# Point edits in a minibinder against a cyanobacterial ester cyclase

The target was an ester cyclase from Cyanobacteriota.

Target sequence: MSAQQNKAIARQFCQQTWGKGNLAIVDELAHPDFKLYYPILSGTLDRESFKSWLVDTHTAFPDLQFTITDAIAEEDKVVISWTAQGTHKGQIKLLNLAPTQKSVSWTGIIIYRIAEGKVIEERGEEDALGFLQQLGLIPAS

Starting minibinder sequence: SSKEERFEAMKKEALELLSQYQKKLEKRLKKKKKEGDKEEAKDAENKLKLVKKIKKKIKSGEYNEIIVKYTIKAVKALL

Folding the sequences together gives this model.
């Protein structure tokens, strides 16, 4: 698979999952051994737990707008930068947090690894501190 | 369990840091009121309200480990 083909797969996966909440794309494009890691998590997620987190995210932010701002591919890896914004209208299960009705805007970077034309790994970083501050949960300067 | 012990230690650390920050804000509020700086006094007062609310939520067990972890990070940056 070329780097350009890998980039196209990762962009589609990212936009359909985080951008649209499309669970069927996970069945189609995630490798059976798919693993996901973000620092806010205490471990890794597999395909099925990733689907659960996608449902939770889009339930918490039903108006979520997710924008890919850049994508760079090298060999089997694709780096995607993104911005997101939404209104906290549903429970955030990860935080055990009832809706606050606050608007939030935050950013991040994802590194995807592609194997056999499938997304096998997602490693992300995001502005979790700013996200929680905007929700009014932790102190801000 | 060791997980429960770690979480209790984190809550204690967060509450200690929040208490230090609360004292800093109380001194700031008193000083800015004396100076007649209404904008800065209001800012300090609003931050005090939030800190007290966060302390209550930690003590009641409402905040999970993730929120407590980021509370510690946030307060360390503010002290």
């Amino acid at each position: 698979m070329s780097a350009q083909q890998n980039k196209a797969i990762a962009r589609q996966f990212c936009q359909q999952t985080w951008g649209k909440g499309n669970l069927a794309i996970v069945d189609e494009l995630a490798h059976p051994d798919f693993k996901l890691y973000y620092p806010i998590l205490s471990g890794t997620l597999d395909r099925e737990s990733f689907k659960s987190w996608l449902v939770d995210t889009h339930t918490a932010f039903p108006d979520l707008q997710f924008t890919i701002t850049d994508a760079i591919a090298e060999e089997d890896k694709v780096v995607i930068s993104w911005t997101a914004q939404g209104t906290h209208k549903g429970q955030i299960k990860l935080l055990n947090l009832a809706p606050t009705q606050k608007s939030v805007s935050w950013t991040g970077i994802i590194i995807y690894r592609i194997a056999e034309g499938k997304v096998i790994e997602e490693r992300g970083e995001e502005d979790a501190l700013g996200f929680l501050q905007q929700l009014g949960l932790i102190p801000a300067s | 369990s060791s997980k429960e012990e770690r979480f209790e230690a984190m809550k204690k650390e967060a509450l200690e840091l929040l208490s230090q920050y609360q004292k800093k804000l109380e001194k700031r509020l008193k000083k800015k009121k004396k100076e007649g700086d209404k904008e800065e006094a209001k800012d300090a007062e609003n931050k005090l309200k939030l800190v007290k609310k966060i302390k209550k939520k930690i003590k009641s067990g409402e905040y999970n480990e993730i929120i407590v972890k980021y509370t510690i990070k946030a307060v360390k940056a503010l002290l």

All structures and outcomes here were predicted computationally, and none was checked by experiment.

## The start of helix 3 and the middle of helix 2

The first mutant carried Ile66→Leu, in binder helix 3, where the isoleucine rested against target Ile40, Leu94 and Leu95. This edit was predicted to worsen binding greatly, and the starting design remained the parent sequence. The mutant could not be placed reliably on the target, so its contacts were unknown. Since the two side chains are alike in size and hydrophobicity, the site probably depended on the β-branched shape of isoleucine.

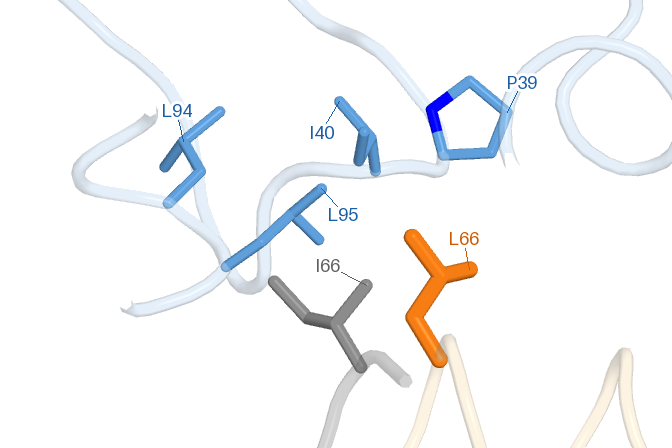
Binder Ile66→Leu, with the old side chain in gray, the new one in orange, and target Pro39, Ile40, Leu94 and Leu95 in blue. Here and below, any dashes link polar atoms that lie close in one sampled model; only those that persist from model to model count as bonds in the text.

Lys49→Asp reversed a charge in binder helix 2, at a position with no lasting target contact. Against the parent sequence, its predicted binding was judged better, and the edit was kept. Asp49 also stayed clear of the target, so contacts did not explain the gain, though a change in the binder's surface charge may have contributed.

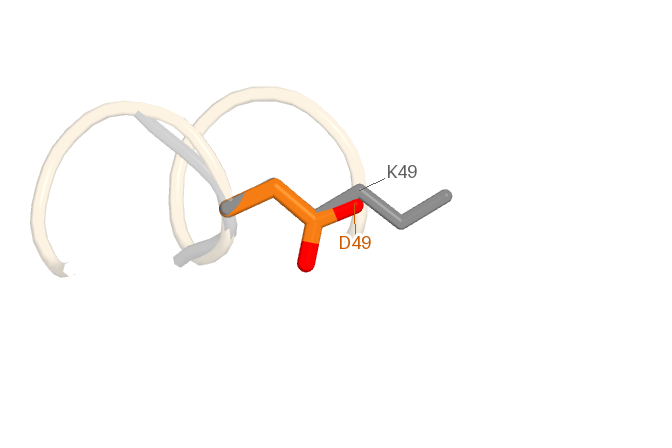
Binder Lys49→Asp, with no target residue near enough to draw.

Leu50→His changed the next binder residue, which grazed target Gly136, Ile138 and Pro139. The modelled outcome was a much more stable complex, and His50 joined Asp49 in the parent sequence. The histidine formed a hydrogen bond to the backbone of target Gly136, while binder Ala74 lost its packing against target Pro139. A polar ring able to pair with the loop's backbone probably suited this spot better than a loosely engaged hydrocarbon.

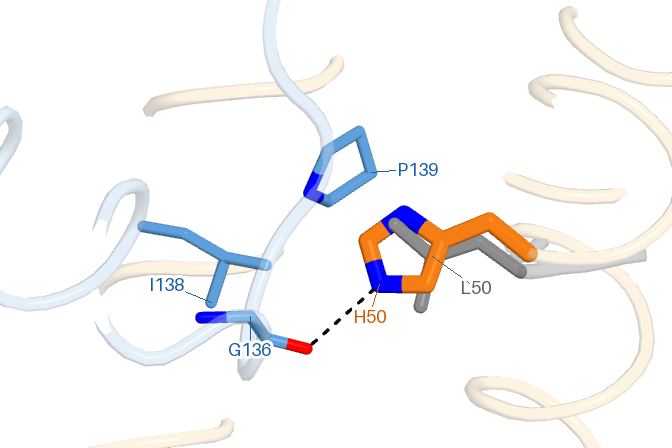
Binder Leu50→His beside target Gly136, Ile138 and Pro139.

Ile54→Val shortened a binder side chain in helix 2 that lay against target Ile138 and Pro139. The edit tended to leave predicted binding alone and was not kept. Val54 only brushed target Leu137 and Pro139, but binder His50 gained packing against target Ile138, which may have made up the difference.

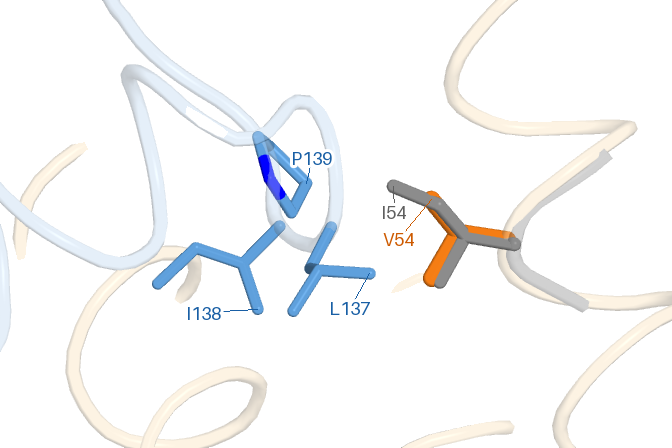
Binder Ile54→Val beside target Leu137, Ile138 and Pro139.

## Along helix 3

Lys69→Arg replaced a binder lysine in faint contact with target Pro39. The mutant's computed binding was judged equivalent to that of the parent sequence, so Lys69 stayed. Arg69 made a hydrogen bond to the backbone of target Ile40. Such a bond may do little more than replace one to water, which could explain the lack of benefit.

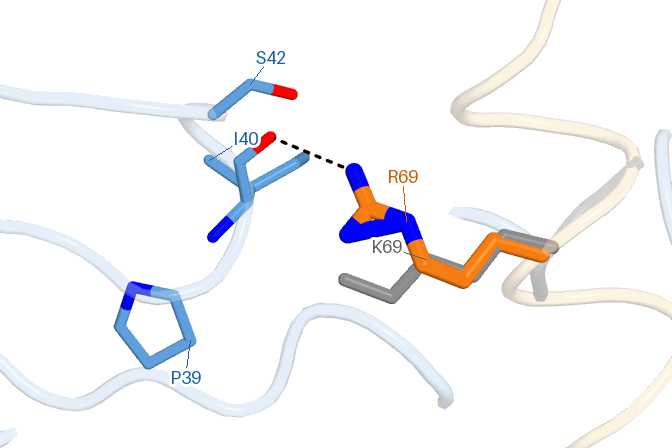
Binder Lys69→Arg near target Pro39, Ile40 and Ser42.

Ala74→Val enlarged a binder residue whose methyl group sat against target Ile138. The predicted outcome was a strongly destabilized complex, and the edit was dropped. Val74 reached both Ile138 and Pro139 of the target, but binder Leu78, a turn along the helix, lost its hold on target Pro139 and Ala140. The extra bulk probably propped the target loop away from the helix, and valine's lower helix propensity may have added to the cost.

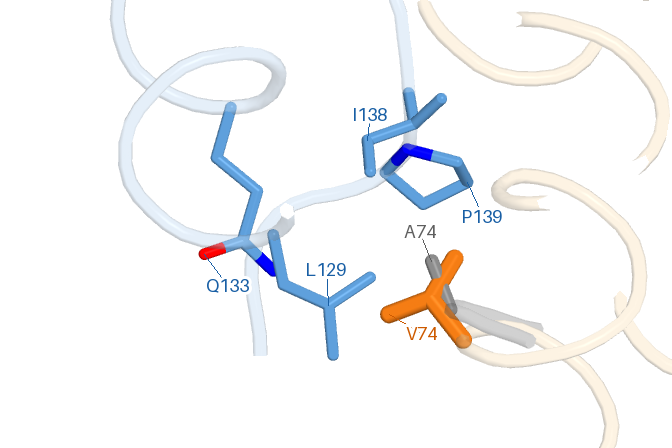
Binder Ala74→Val among target Leu129, Gln133, Ile138 and Pro139.

## Helices 1 and 2 and the target's C-terminal tail

Tyr21→Phe removed the hydroxyl from a residue in binder helix 1 that lightly touched target Pro139 and Ala140. This edit tended to worsen predicted binding and was not carried forward. Phe21 kept only the light touch on Pro139. Such marginal contacts explained little, but the position may have preferred a side chain with a polar group.

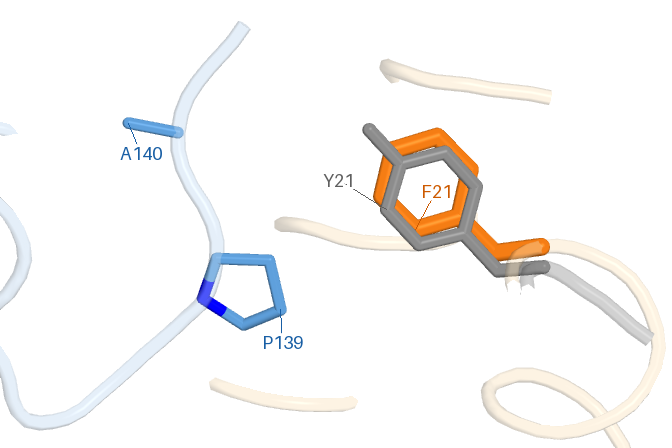
Binder Tyr21→Phe near target Pro139 and Ala140.

Lys47→Tyr put an aromatic ring in binder helix 2, where the lysine skimmed target Ala140 and Ser141. Compared with the parent sequence, the mutant was predicted to bind worse, and Lys47 was retained. Tyr47 packed against target Ser141 and hydrogen-bonded to its backbone, so the decline came despite added contact. One possibility was that the lysine's positive charge had complemented the end of the target chain.

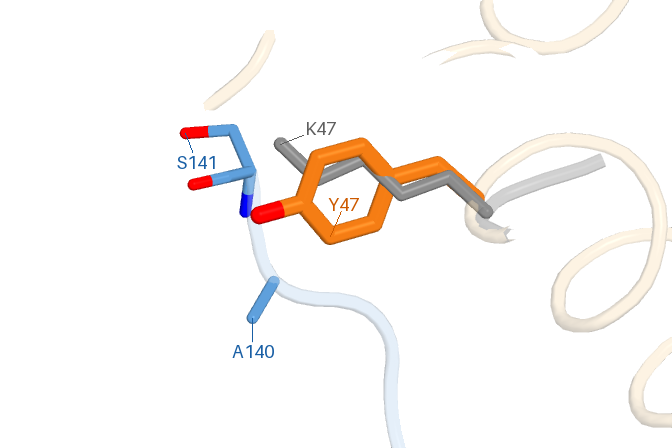
Binder Lys47→Tyr beside target Ala140 and Ser141.

Glu45→Gln neutralized a residue in binder helix 2 that had no persistent contact with the target. The computed outcome was a complex of about the same stability, and the parent sequence stood. Gln45 did not engage the target either, suggesting that this charge mattered little.

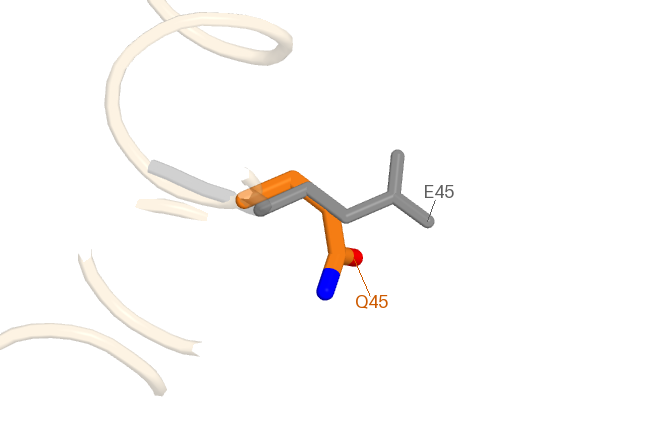
Binder Glu45→Gln, with no target residue within drawing range.

Ile54→Met placed a longer, unbranched side chain at the binder position that packed against target Ile138 and Pro139. The edit was expected to weaken binding sharply and was discarded. No trustworthy arrangement of the complex emerged from which to read contacts. Given that valine had been tolerated, the position seemed to need a compact, β-branched residue.

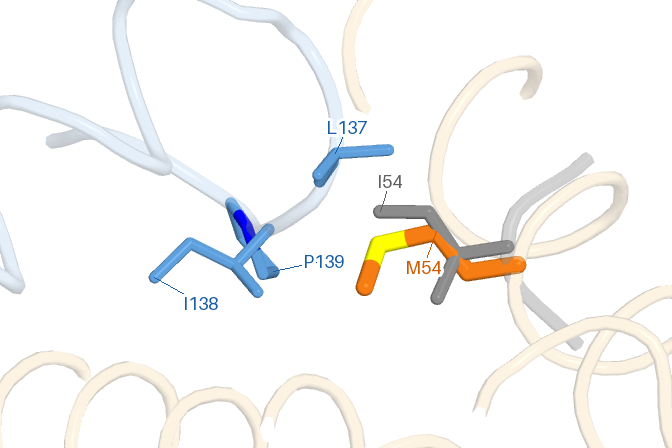
Binder Ile54→Met with target Leu137, Ile138 and Pro139.

Met10→Ala trimmed a side chain in binder helix 1 that made no regular contact with the target. Its modelled binding was judged on a par with the parent sequence, which kept Met10. Ala10 likewise lay off the interface, and the lost bulk apparently did little to the binding face.

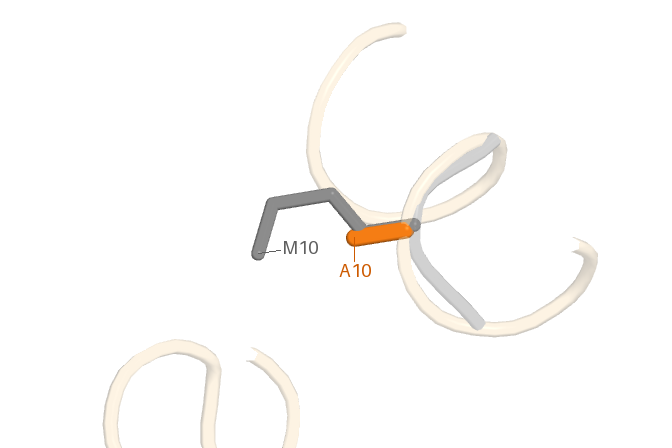
Binder Met10→Ala, with no target residue close enough to show.

## The rim of the interface and the surface beyond it

Ala77→Gln lengthened a residue near the end of binder helix 3, where alanine had no consistent target contact. The predicted outcome was a more stable complex, and Gln77 entered the parent sequence alongside Asp49 and His50. The glutamine just reached target Leu129. It may have extended the edge of the interface, although so faint a contact was not a full explanation.

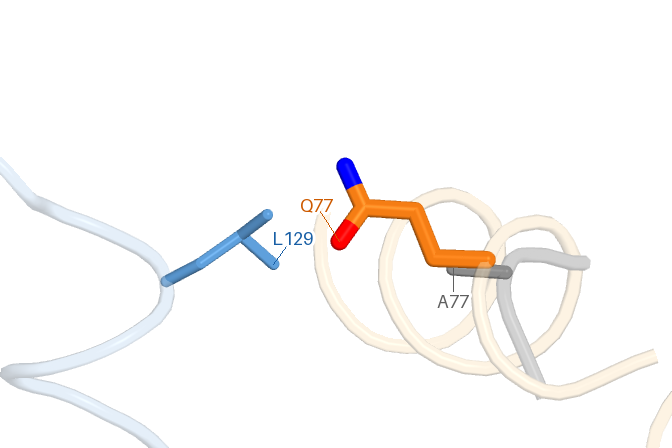
Binder Ala77→Gln near target Leu129.

Tyr21→Asn put a small amide in place of the binder ring that brushed target Pro139 and Ala140. This edit tended to leave computed binding where it was, and Tyr21 stayed. Asn21 grazed only Pro139, just as phenylalanine had, so losing the touch on Ala140 was unlikely to explain the earlier decline. Together, the two mutants suggested that polarity mattered more here than an aromatic ring.

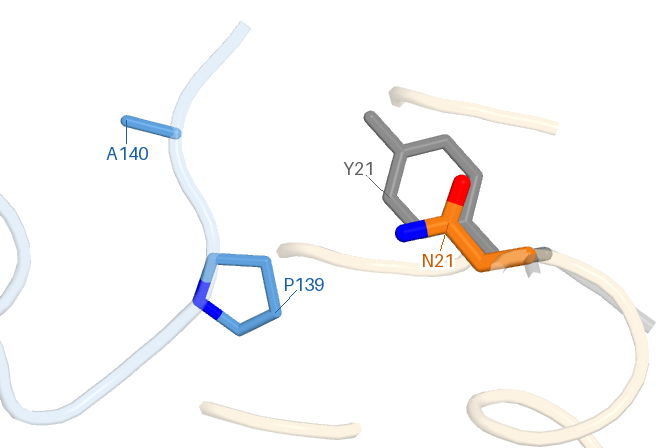
Binder Tyr21→Asn near target Pro139 and Ala140.

Glu40→Gly removed a side chain from binder helix 2 that lay away from the target. Set against the parent sequence, the mutant's predicted binding was judged equivalent, and the edit was not adopted. Gly40 formed no stable target contact. Glycine often loosens a helix, but any such effect was probably too remote to disturb the interface.

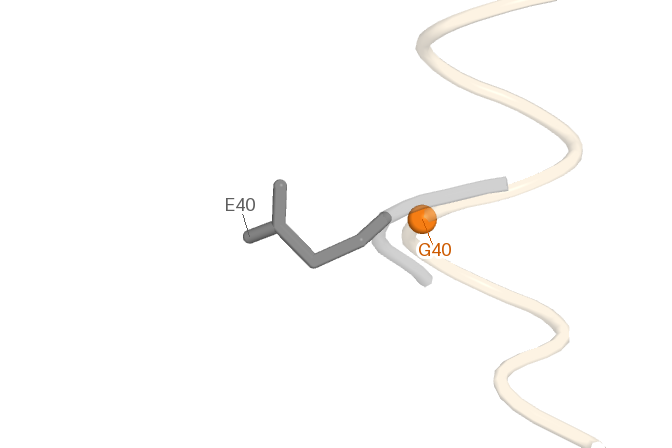
Binder Glu40→Gly, with no target residue near enough to appear.

Glu45→Gln was tried again, now with Gln77 present and the binder glutamate still clear of the target. The modelled outcome was once more an unchanged stability, and Glu45 remained. Gln45 again found no partner on the target, consistent with a position that contributed little.

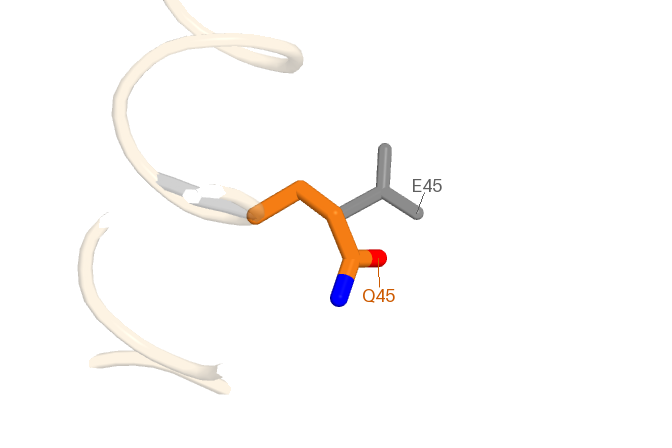
Binder Glu45→Gln, with no target residue close enough to draw.

Lys69→Arg was also repeated, this time in a parent sequence whose lysine hydrogen-bonded to the backbone of target Pro39. The edit was predicted to leave binding much the same and was not kept. Arg69 bonded to the backbones of both Pro39 and Ile40 of the target. As before, extra hydrogen bonding to this loop appeared to bring no net gain.

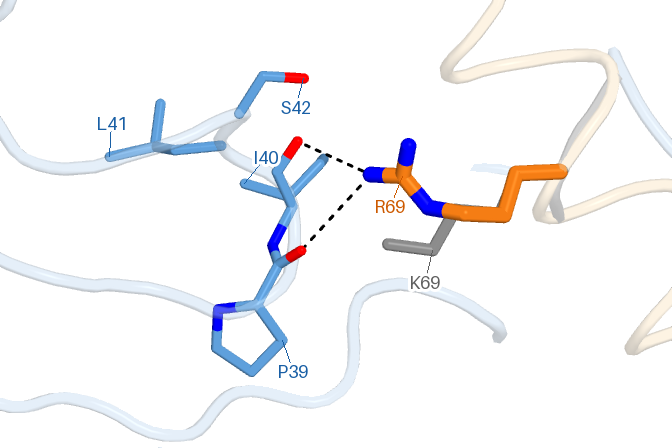
Binder Lys69→Arg beside target Pro39, Ile40, Leu41 and Ser42.

## The whole interface

The best design was Lys49→Asp + Leu50→His + Ala77→Gln. It was predicted to bind far better than the starting design, and its interface was modelled with confidence.

Final sequence: SSKEERFEAMKKEALELLSQYQKKLEKRLKKKKKEGDKEEAKDAENKLDHVKKIKKKIKSGEYNEIIVKYTIKAVKQLL

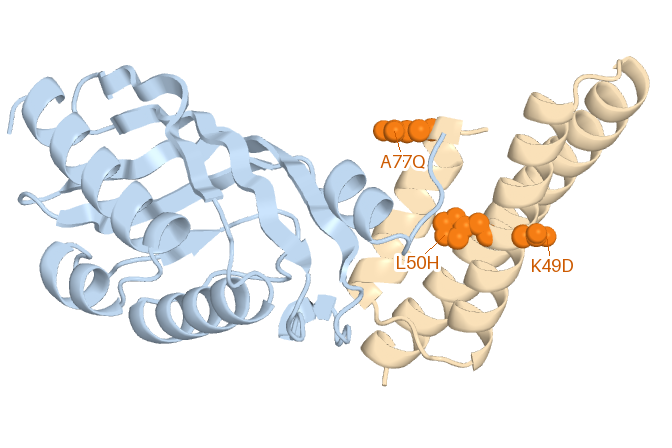
The final complex, with the target in pale blue, the binder in pale orange, and the side chains that differ from the start as orange spheres.

The predictions favored a largely hydrophobic binder face. Binder Ile66, Ile67 and Tyr70 together covered target Ile40, Leu94, Leu95, Ala128, Leu129, Leu132 and Leu137, while binder Ile54, Ala74, Val75 and Leu78 held the target's tail from Ile138 to Ser141. Of these, only binder positions 54, 66 and 74 were varied. The preferred residues were isoleucine or valine at 54, isoleucine at 66, and the small alanine at 74.

Around that face, binder His50, Tyr63, Asn64 and Lys69 hydrogen-bonded to the target backbone at Gly136, Leu137, Leu94 and Pro39, respectively, with His50 giving the largest predicted gain. Elsewhere on the binder, the predictions favored aspartate at 49, glutamine at 77 and a polar group at 21, and accepted either lysine or arginine at 69.

They weighed heavily against Leu66, Met54 and Val74 in the binder, and plainly against Phe21 and Tyr47. Added contact alone was a poor guide to predicted binding, which seemed to depend more on close shape matching at the center and suitable polar residues at the rim.